The target is a DUF7718 domain-containing protein from Chloroflexota, and the sequence used may be a single domain of it. The site lies mostly on β-strands and mixes aromatic, aliphatic and charged side chains.

Target sequence: MSETQFIVYLDEAQRNRYRHWHIWRFGEITGFLIQYEAFINEQWYPVVRYDATHGQPHRDVLHPDGSQSKEMYSYYNNAEVVTIGKQDIFRNWQQYRASFEREMER

The binder is a nanobody (VHH) of 118 residues, with the starting sequence: QVQLQESGGGLVQAGGSLRLSCAASGTTSSIDSMGWYRQAPGKEREFVATIIGRGYIIYADSVKGRFTISRDNAKNTVYLQMNSLKPEDTAVYYCAVSLLSGVSRDYWGQGTQVTVSS

Co-folded model of the target and the binder:
């Protein structure tokens, strides 16, 4: 069993970051977390999360009120969703942040 | 430099409970995640549970529903509450941490023995 974890900052101000965690066992990814995190009002918030905690890979869009919106990736394996999630976050984190901040002001 | 000290291991009968503690000291502000691992004689070390970042928790399938990981950030301490213990839970339990800039588990404790008798 091996475990990998790291972060990558998405901007020079270091107020936006991508988090990567996975467990590798017997030649496959058996658990993973791909997450966009935003630094807002002096704290880090998880905003978008890709994982397979309940058996199937999915994306959660997290909201400031503690609710979440879920999209299933049932036709993809874990390695594919790791790639999809990374690409989605790198391309779209600014839109995710803007939506999250707008919701906080309500 | 981070030092880790586990405690709470021991001998317990099947069905019993133990609570493990791991206190971190040193330059603890750089710690991002804390977790528990175990190794039985003649076996590879295996993942048990981890808390990542601000509180995302992951359990190995073999311990889900029986073990609970928690963290006291003020004390830089992670706990593992182990309920409904089975003989197959017998192992040396290790605490490990990852730094924010780390790639894997950067620091390991020396371990605490847990023995579950039938």
């Amino acid at each position: 069993m091996s475990e990998t974890q790291f972060i990558v900052y998405l901007d020079e101000a270091q107020r936006n970051r991508y988090r990567h965690w996975h467990i590798w066992r017997f030649g496959e990814i058996t658990g993973f977390l791909i997450q966009y995190e935003a630094f807002i009002n002096e704290q880090w918030y998880p905003v978008v999360r890709y994982d397979a905690t309940h058996g199937q890979p999915h994306r959660d869009v997290l909201h400031p009120d503690g609710s979440q919106s879920k999209e299933m990736y049932s036709y993809y394996n874990n390695a594919e969703v790791v790639t999809i999630g990374k690409q989605d976050i790198f391309r779209n984190w600014q839109q995710y942040r803007a939506s999250f901040e707008r919701e906080m002001e309500r | 430099q981070v030092q880790l000290q586990e405690s709470g291991g021991g001998l317990v009968q099947a069905g019993g409970s133990l609570r493990l503690s791991c206190a971190a000291s040193g330059t603890t502000s750089s710690i991002d995640s804390m977790g528990w691992y175990r190794q039985a004689p003649g076996k590879e070390r295996e993942f048990v549970a981890t808390i990542i970042g601000r509180g995302y928790i992951i359990y190995a399938d073999s311990v889900k529903g029986r073990f609970t990981i928690s963290r006291d950030n003020a004390k830089n301490t992670v706990y593992l509450q182990m309920n409904s213990l089975k003989p197959e839970d017998t192992a040396v339990y290790y605490c490990a941490v990852s730094l924010l800039s780390g790639v894997s588990r950067d620091y390991w404790g020396q371990g605490t023995q847990v023995t579950v008798s039938s």

Numbering is sequential along each chain and follows no antibody scheme. All structures and outcomes here are computed predictions, untested by experiment.

In the starting design, CDR1 makes polar contacts with target Gln5 and Arg19, while CDR2 lies against target Trp21, Leu33 and their neighbours. CDR3 meets target Glu3, Gln5 and Ile7, and framework residues Tyr37 and Phe47 also touch the target. Every mutation is made in the binder, on the best design so far, which at first is the starting design.

The first variant, Gly102 to Ser in CDR3, is predicted to underperform the starting design by a wide margin. Gly102 only grazes target Gln5 and Phe6, and the serine variant has no reliable placement on the target. Such slight contacts do not explain the loss, although the loop may need a backbone shape that glycine adopts most easily.

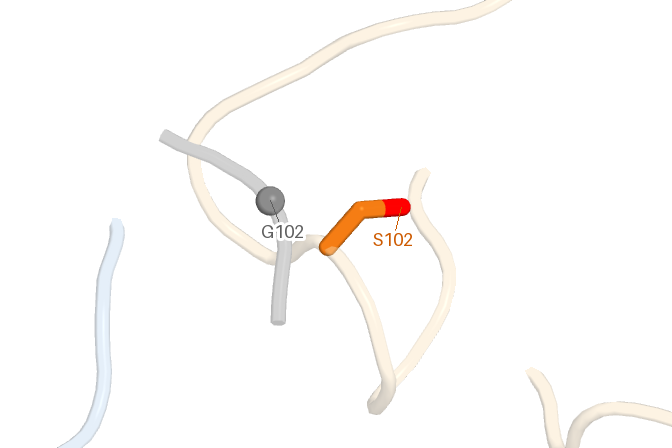
Gly102 to Ser on the earlier pose, with no target residue near enough to draw; close-ups show the old side chain in gray, the new in orange and target residues in blue. Only one of the repeated predictions is pictured each time, with dashes for its possible hydrogen bonds; the text follows the consensus of the predictions, so the two can differ.

According to the model, Tyr56 to Asp in CDR2 probably impairs recognition of the target severely. The tyrosine rests against target Leu33 and Arg49 and hydrogen bonds to target Asp51 and Thr53. With aspartate, no convincing complex emerges. Removing the ring and bringing a negative charge near Asp51 could both contribute.

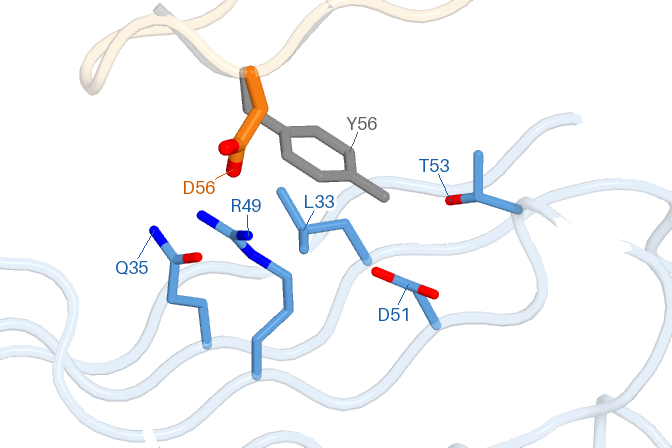
Tyr56 to Asp on the earlier pose, with target Leu33, Arg49, Asp51 and Thr53.

With Val103 to Thr in CDR3, the binder is expected to fall far short of the best design so far. Val103 forms a main-chain hydrogen bond with the backbone of target Gln5, whereas the variant's position is uncertain. Threonine is similar in shape and could make the same bond, so this contact does not account for the result.

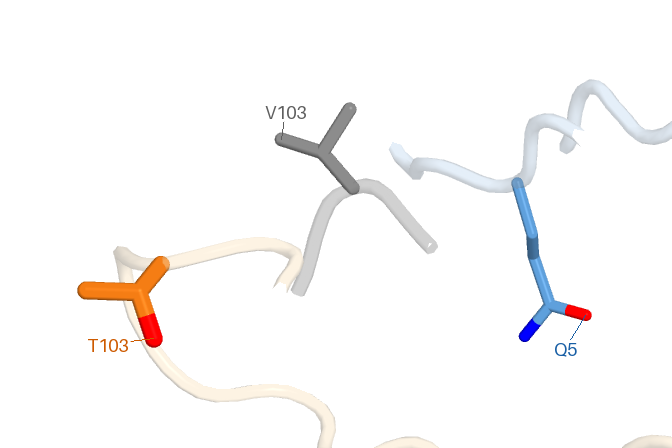
Val103 to Thr on the earlier pose, with target Gln5.

Ile52 to Asp, in CDR2, is predicted to bind far more loosely than the best design so far. The isoleucine nestles against target Arg19, Trp21 and Leu33, and the model cannot dock the variant with confidence. Aspartate might in principle pair with Arg19, but it is probably a poor fit for this largely nonpolar patch.

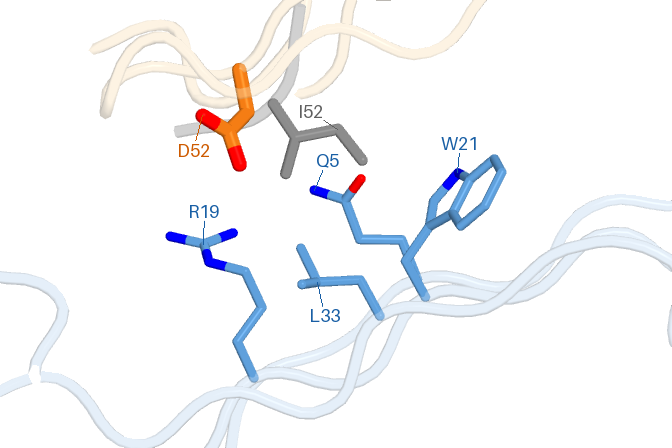
Ile52 to Asp on the earlier pose, with target Arg19, Trp21 and Leu33.

Carrying Thr50 to Ser in CDR2, the binder forms a much weaker modelled interaction than the best design so far. Thr50 just brushes target Trp21, yet losing its methyl group leaves the binder without a dependable pose. The methyl may help organize the surrounding side chains, but the contact alone is too light to explain the effect.

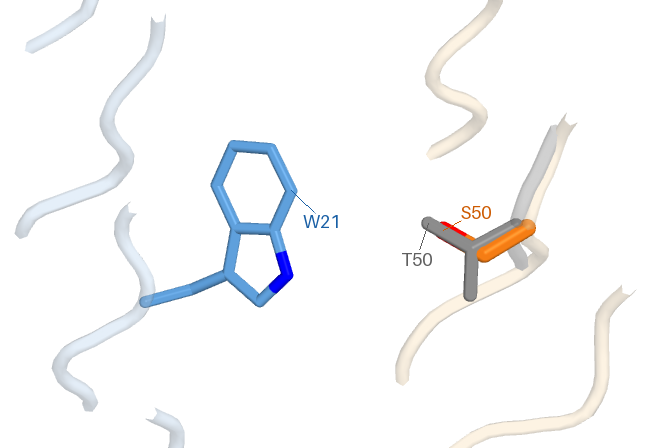
Thr50 to Ser on the earlier pose, with target Trp21.

The variant Val103 to Ile is predicted to rank far below the best design so far. Again there is no credible complex in which to look for the backbone bond to target Gln5. Since both a polar and a slightly larger replacement fare badly, the position may require valine's particular size and character, though the contacts do not show why.

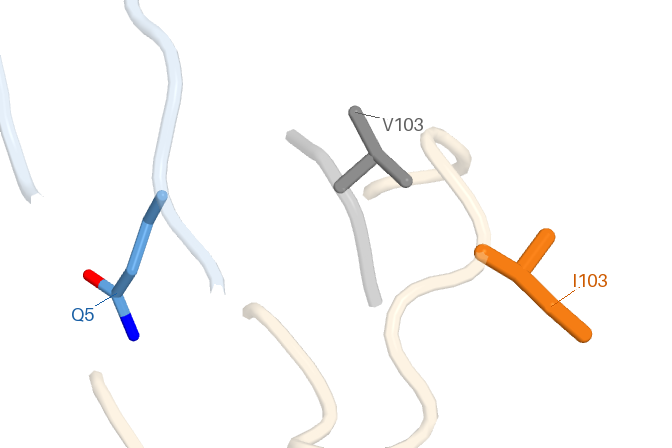
Val103 to Ile on the earlier pose, with target Gln5.

In the model, Ile58 to Tyr in CDR2 probably enhances recognition of the target. Isoleucine contacts only target Trp21. Tyrosine keeps that contact, extends to target Gly31 and hydrogen bonds to the backbone of target Thr30. Binder Tyr56 loses its hydrogen bond to target Asp51, but a broad ring with a polar tip seems to more than compensate. This variant becomes the best design so far.

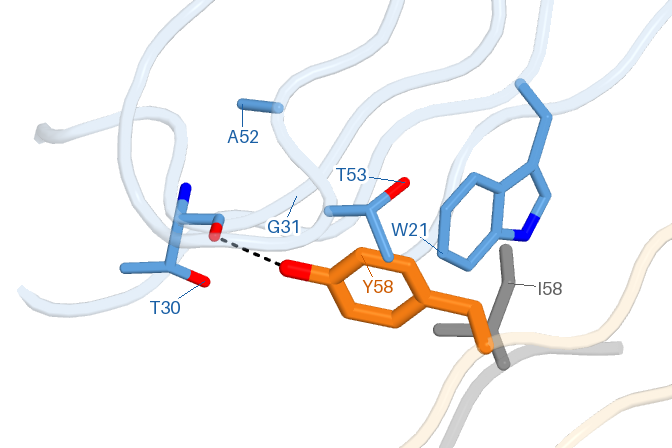
Ile58 to Tyr, with target Trp21, Thr30 and Gly31.

With Tyr58 to Gln, predicted binding falls far below that of the new best design. The contacts with target Trp21, Thr30 and Gly31 disappear, and the binder adopts a different pose, in which Gln58 hydrogen bonds to target Arg91. A flexible polar side chain apparently cannot replace the ring's packing, so Tyr58 stays.

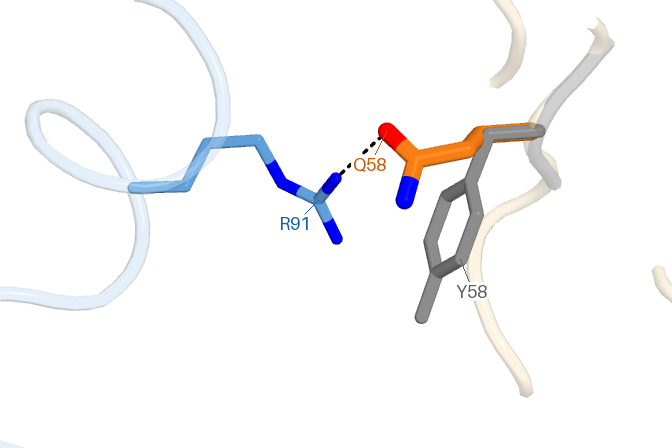
Tyr58 to Gln, with the earlier binder superimposed on the new pose and target Arg91 drawn.

Ser33 to Gly, in CDR1, gives a much looser predicted complex than the best design so far. Ser33 hydrogen bonds to target Gln5, while the glycine variant settles into no clear binding mode. Loss of the hydroxyl is a likely cause, perhaps along with added flexibility in the loop.

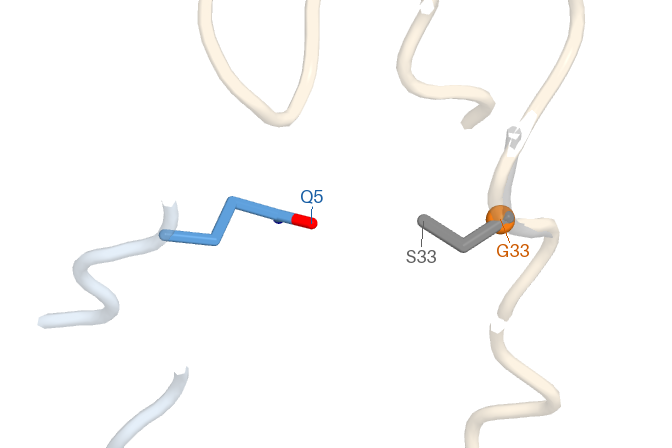
Ser33 to Gly on the earlier pose, with target Gln5.

Carrying Ile52 to Leu, the binder is computed to interact far more weakly than the best design so far. The fit of Ile52 against target Arg19, Trp21 and Leu33 gives way to an uncertain placement. Leucine is comparably hydrophobic but branches farther from the backbone. Taken with the aspartate variant, this suggests that the patch selects for shape as well as nonpolar character.

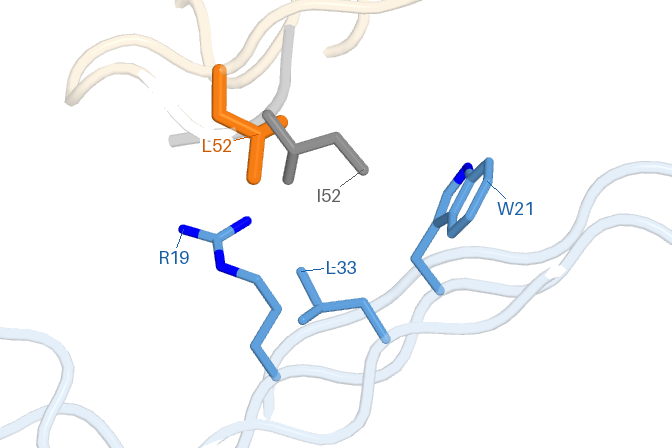
Ile52 to Leu on the earlier pose, with target Arg19, Trp21 and Leu33.

The variant Arg54 to Pro, in CDR2, is predicted to outperform the best design so far. Arginine hydrogen bonds to the backbone of target Trp44, whereas proline sits against target Glu37. Proline may stiffen the loop in a suitable shape, and it removes a positive charge from the vicinity of target Arg17 and Arg19. Either could outweigh the lost bond. Pro54 is carried forward with Tyr58 in the best design so far.

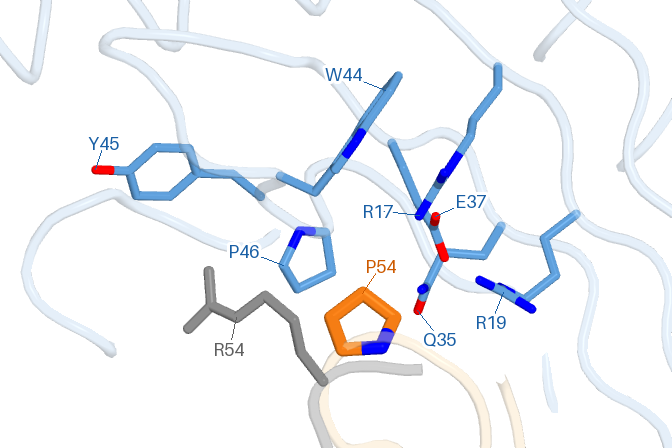
Arg54 to Pro, with target Arg17, Arg19, Glu37 and Trp44.

According to the model, Ser104 to Arg in CDR3 probably leaves recognition of the target about the same. Both side chains make only glancing contact with target Glu3 and Gln5, and the arginine forms no salt bridge with Glu3. A nearby opposite charge evidently does not guarantee a gain, and Ser104 is retained.

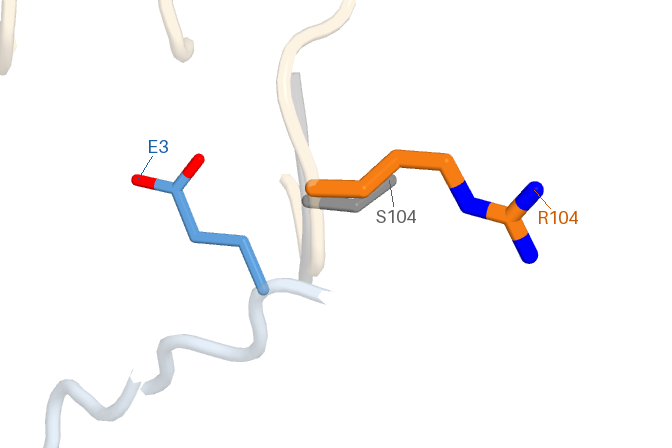
Ser104 to Arg, with target Glu3.

With Asp32 to Trp in CDR1, the binder is expected to bind far less well than the best design so far. Asp32 forms a salt bridge with target Arg19, and the tryptophan variant cannot be positioned reliably. The mutation removes the complementary charge and adds considerable bulk, either of which might be responsible.

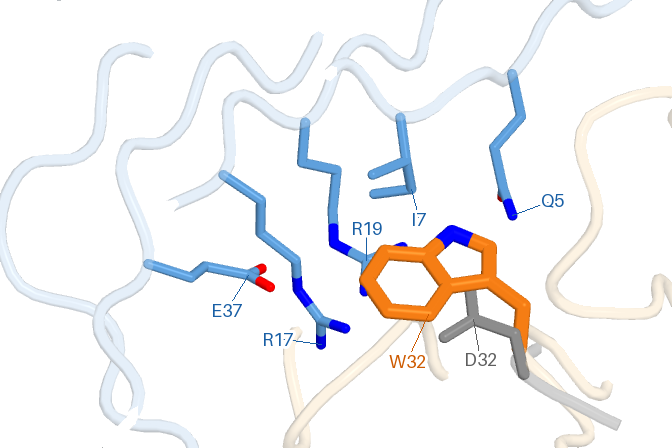
Asp32 to Trp on the earlier pose, with target Gln5, Ile7, Arg17 and Arg19.

Asp32 to Ser is also predicted to be far looser than the best design so far. It too gives up the salt bridge to target Arg19 and yields no trustworthy pose. Because serine is small, crowding cannot explain both results, and loss of the negative charge is the likelier common cause.

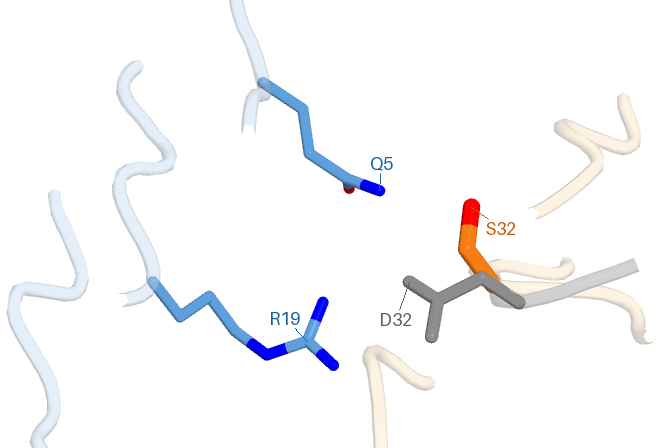
Asp32 to Ser on the earlier pose, with target Gln5 and Arg19.

Carrying Ser33 to Asp, the binder forms a weaker predicted interaction than the best design so far. The hydrogen bond to target Gln5 is exchanged for a salt bridge with target Arg19. That arginine already has a partner in binder Asp32, so another carboxylate may add little. Both replacements of Ser33 point to the value of its bond with Gln5.

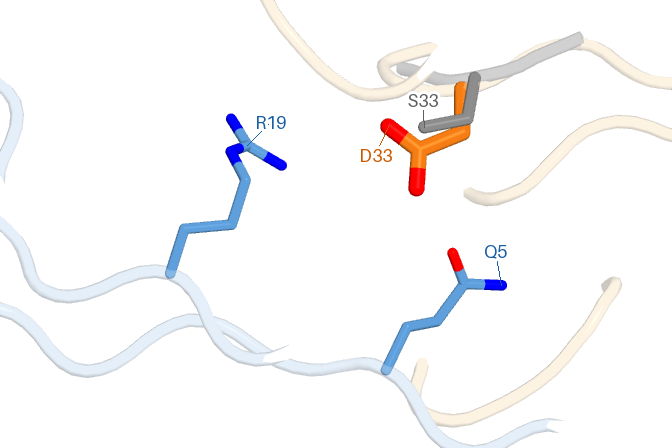
Ser33 to Asp, with target Gln5 and Arg19.

The variant Tyr58 to Trp is predicted to underperform the best design so far. Tryptophan still lies against target Trp21 and Gly31 but lacks the hydrogen bond to the Thr30 backbone. Of the residues tried here, only tyrosine supplies both the packing and that bond, which probably explains its advantage.

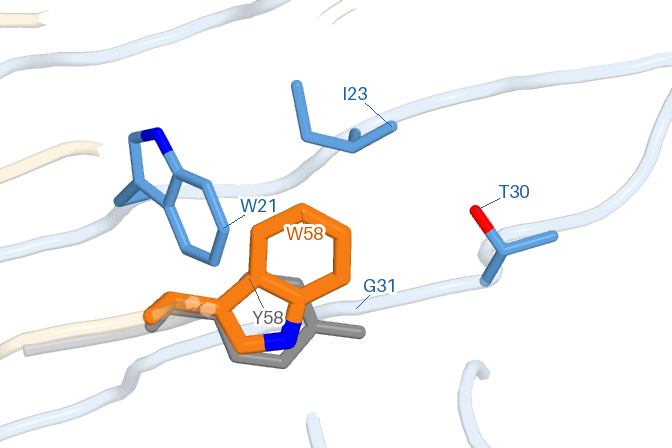
Tyr58 to Trp, with target Trp21, Thr30 and Gly31.

In the model, Ser98 to Asn in CDR3 probably impairs recognition of the target. Serine fits closely against target Gln5, while asparagine only skims Glu3 and Gln5 and gains no hydrogen bond to either. The larger amide may be harder to seat in this space.

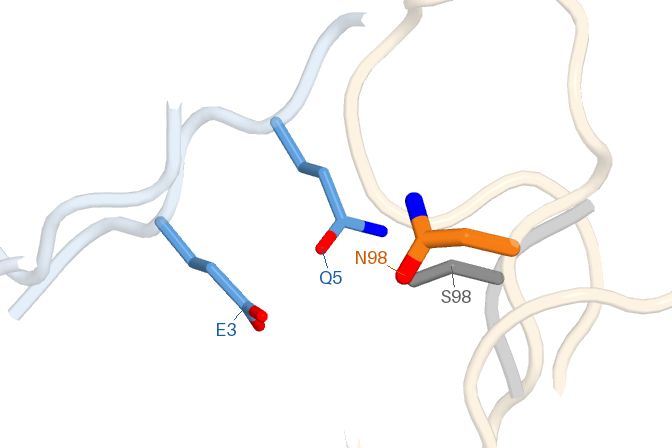
Ser98 to Asn, with target Glu3 and Gln5.

With Tyr56 to Val, predicted binding is weaker than for the best design so far, in which Tyr56 again hydrogen bonds to target Asp51. Valine keeps the packing on target Leu33 and Arg49 but loses all contact with Asp51. Other contacts shift as well. Binder Tyr58 exchanges its bond to target Thr30 for bonds to the backbone of target Phe32 and Ala52 and leans on Phe32, while binder Ile52 loses touch with target Arg19. A small nonpolar residue thus seems to replace the tyrosine only in part.

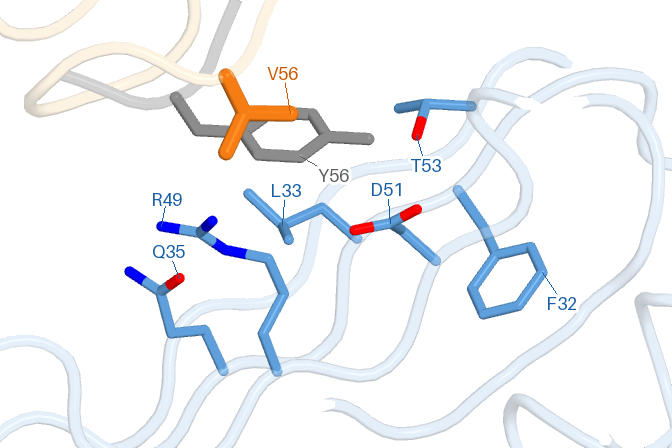
Tyr56 to Val, with target Phe32, Leu33, Arg49 and Asp51.

Tyr56 to Arg is expected to bind far more loosely than the best design so far. The tyrosine's contacts with target Leu33, Arg49 and Asp51 give way to a poorly defined complex. Arginine could pair with Asp51, but it would also approach the like charge of Arg49. Either charge costs more here than valine does, which suggests that uncharged packing matters most.

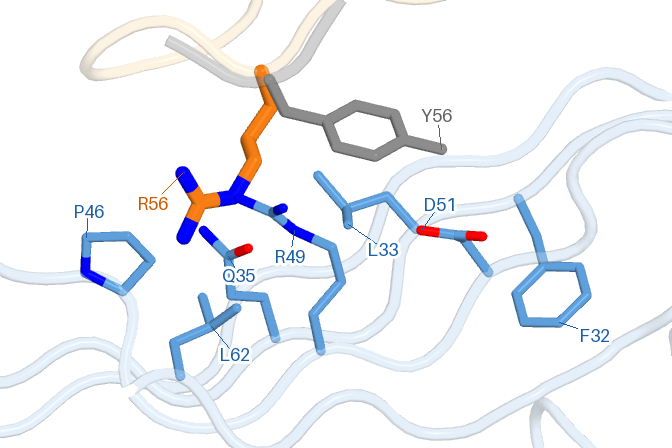
Tyr56 to Arg on the earlier pose, with target Leu33, Arg49 and Asp51.

The best design overall carries Ile58 to Tyr and Arg54 to Pro. It is predicted to bind far better than the starting design, although confidence in its modelled interface is only moderate.

Final sequence: QVQLQESGGGLVQAGGSLRLSCAASGTTSSIDSMGWYRQAPGKEREFVATIIGPGYIYYADSVKGRFTISRDNAKNTVYLQMNSLKPEDTAVYYCAVSLLSGVSRDYWGQGTQVTVSS

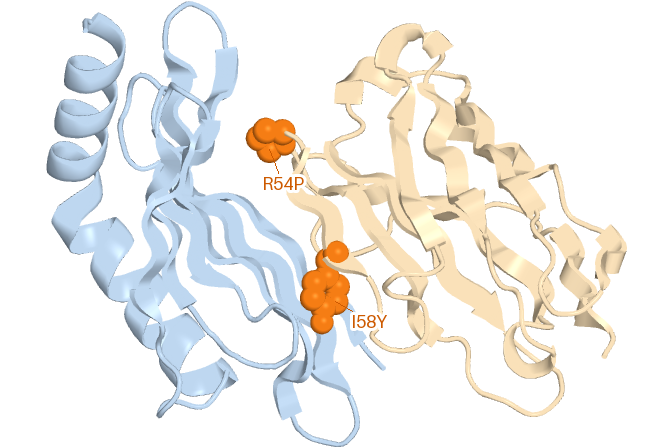
The final complex, with the target in pale blue, the binder in pale orange, and binder Pro54 and Tyr58 as orange spheres.

Against this target, the predictions favor a closely fitted CDR2 over target Trp21 and Leu33. This calls for β-branched Thr50 and Ile52 in the binder, proline at 54 beside target Glu37, and tyrosines at 56 and 58, whose rings pack while their hydroxyls reach target Asp51 and the Thr30 backbone. In CDR1 they favor an acidic residue at 32 opposite target Arg19 and a small hydroxyl at 33 for target Gln5. In CDR3 they favor keeping Ser98, Gly102 and Val103, while position 104 tolerates arginine without benefit. Binder Tyr37, Phe47, Leu100 and Arg105 also contribute contacts but are not varied, so their requirements remain open.

The predictions disfavor charge at binder positions 52 and 56, loss of the charge at 32, and replacement of either tyrosine. They also warn against assuming that conservative changes are safe, since small differences at 50, 52, 102 and 103 each bring a large predicted loss.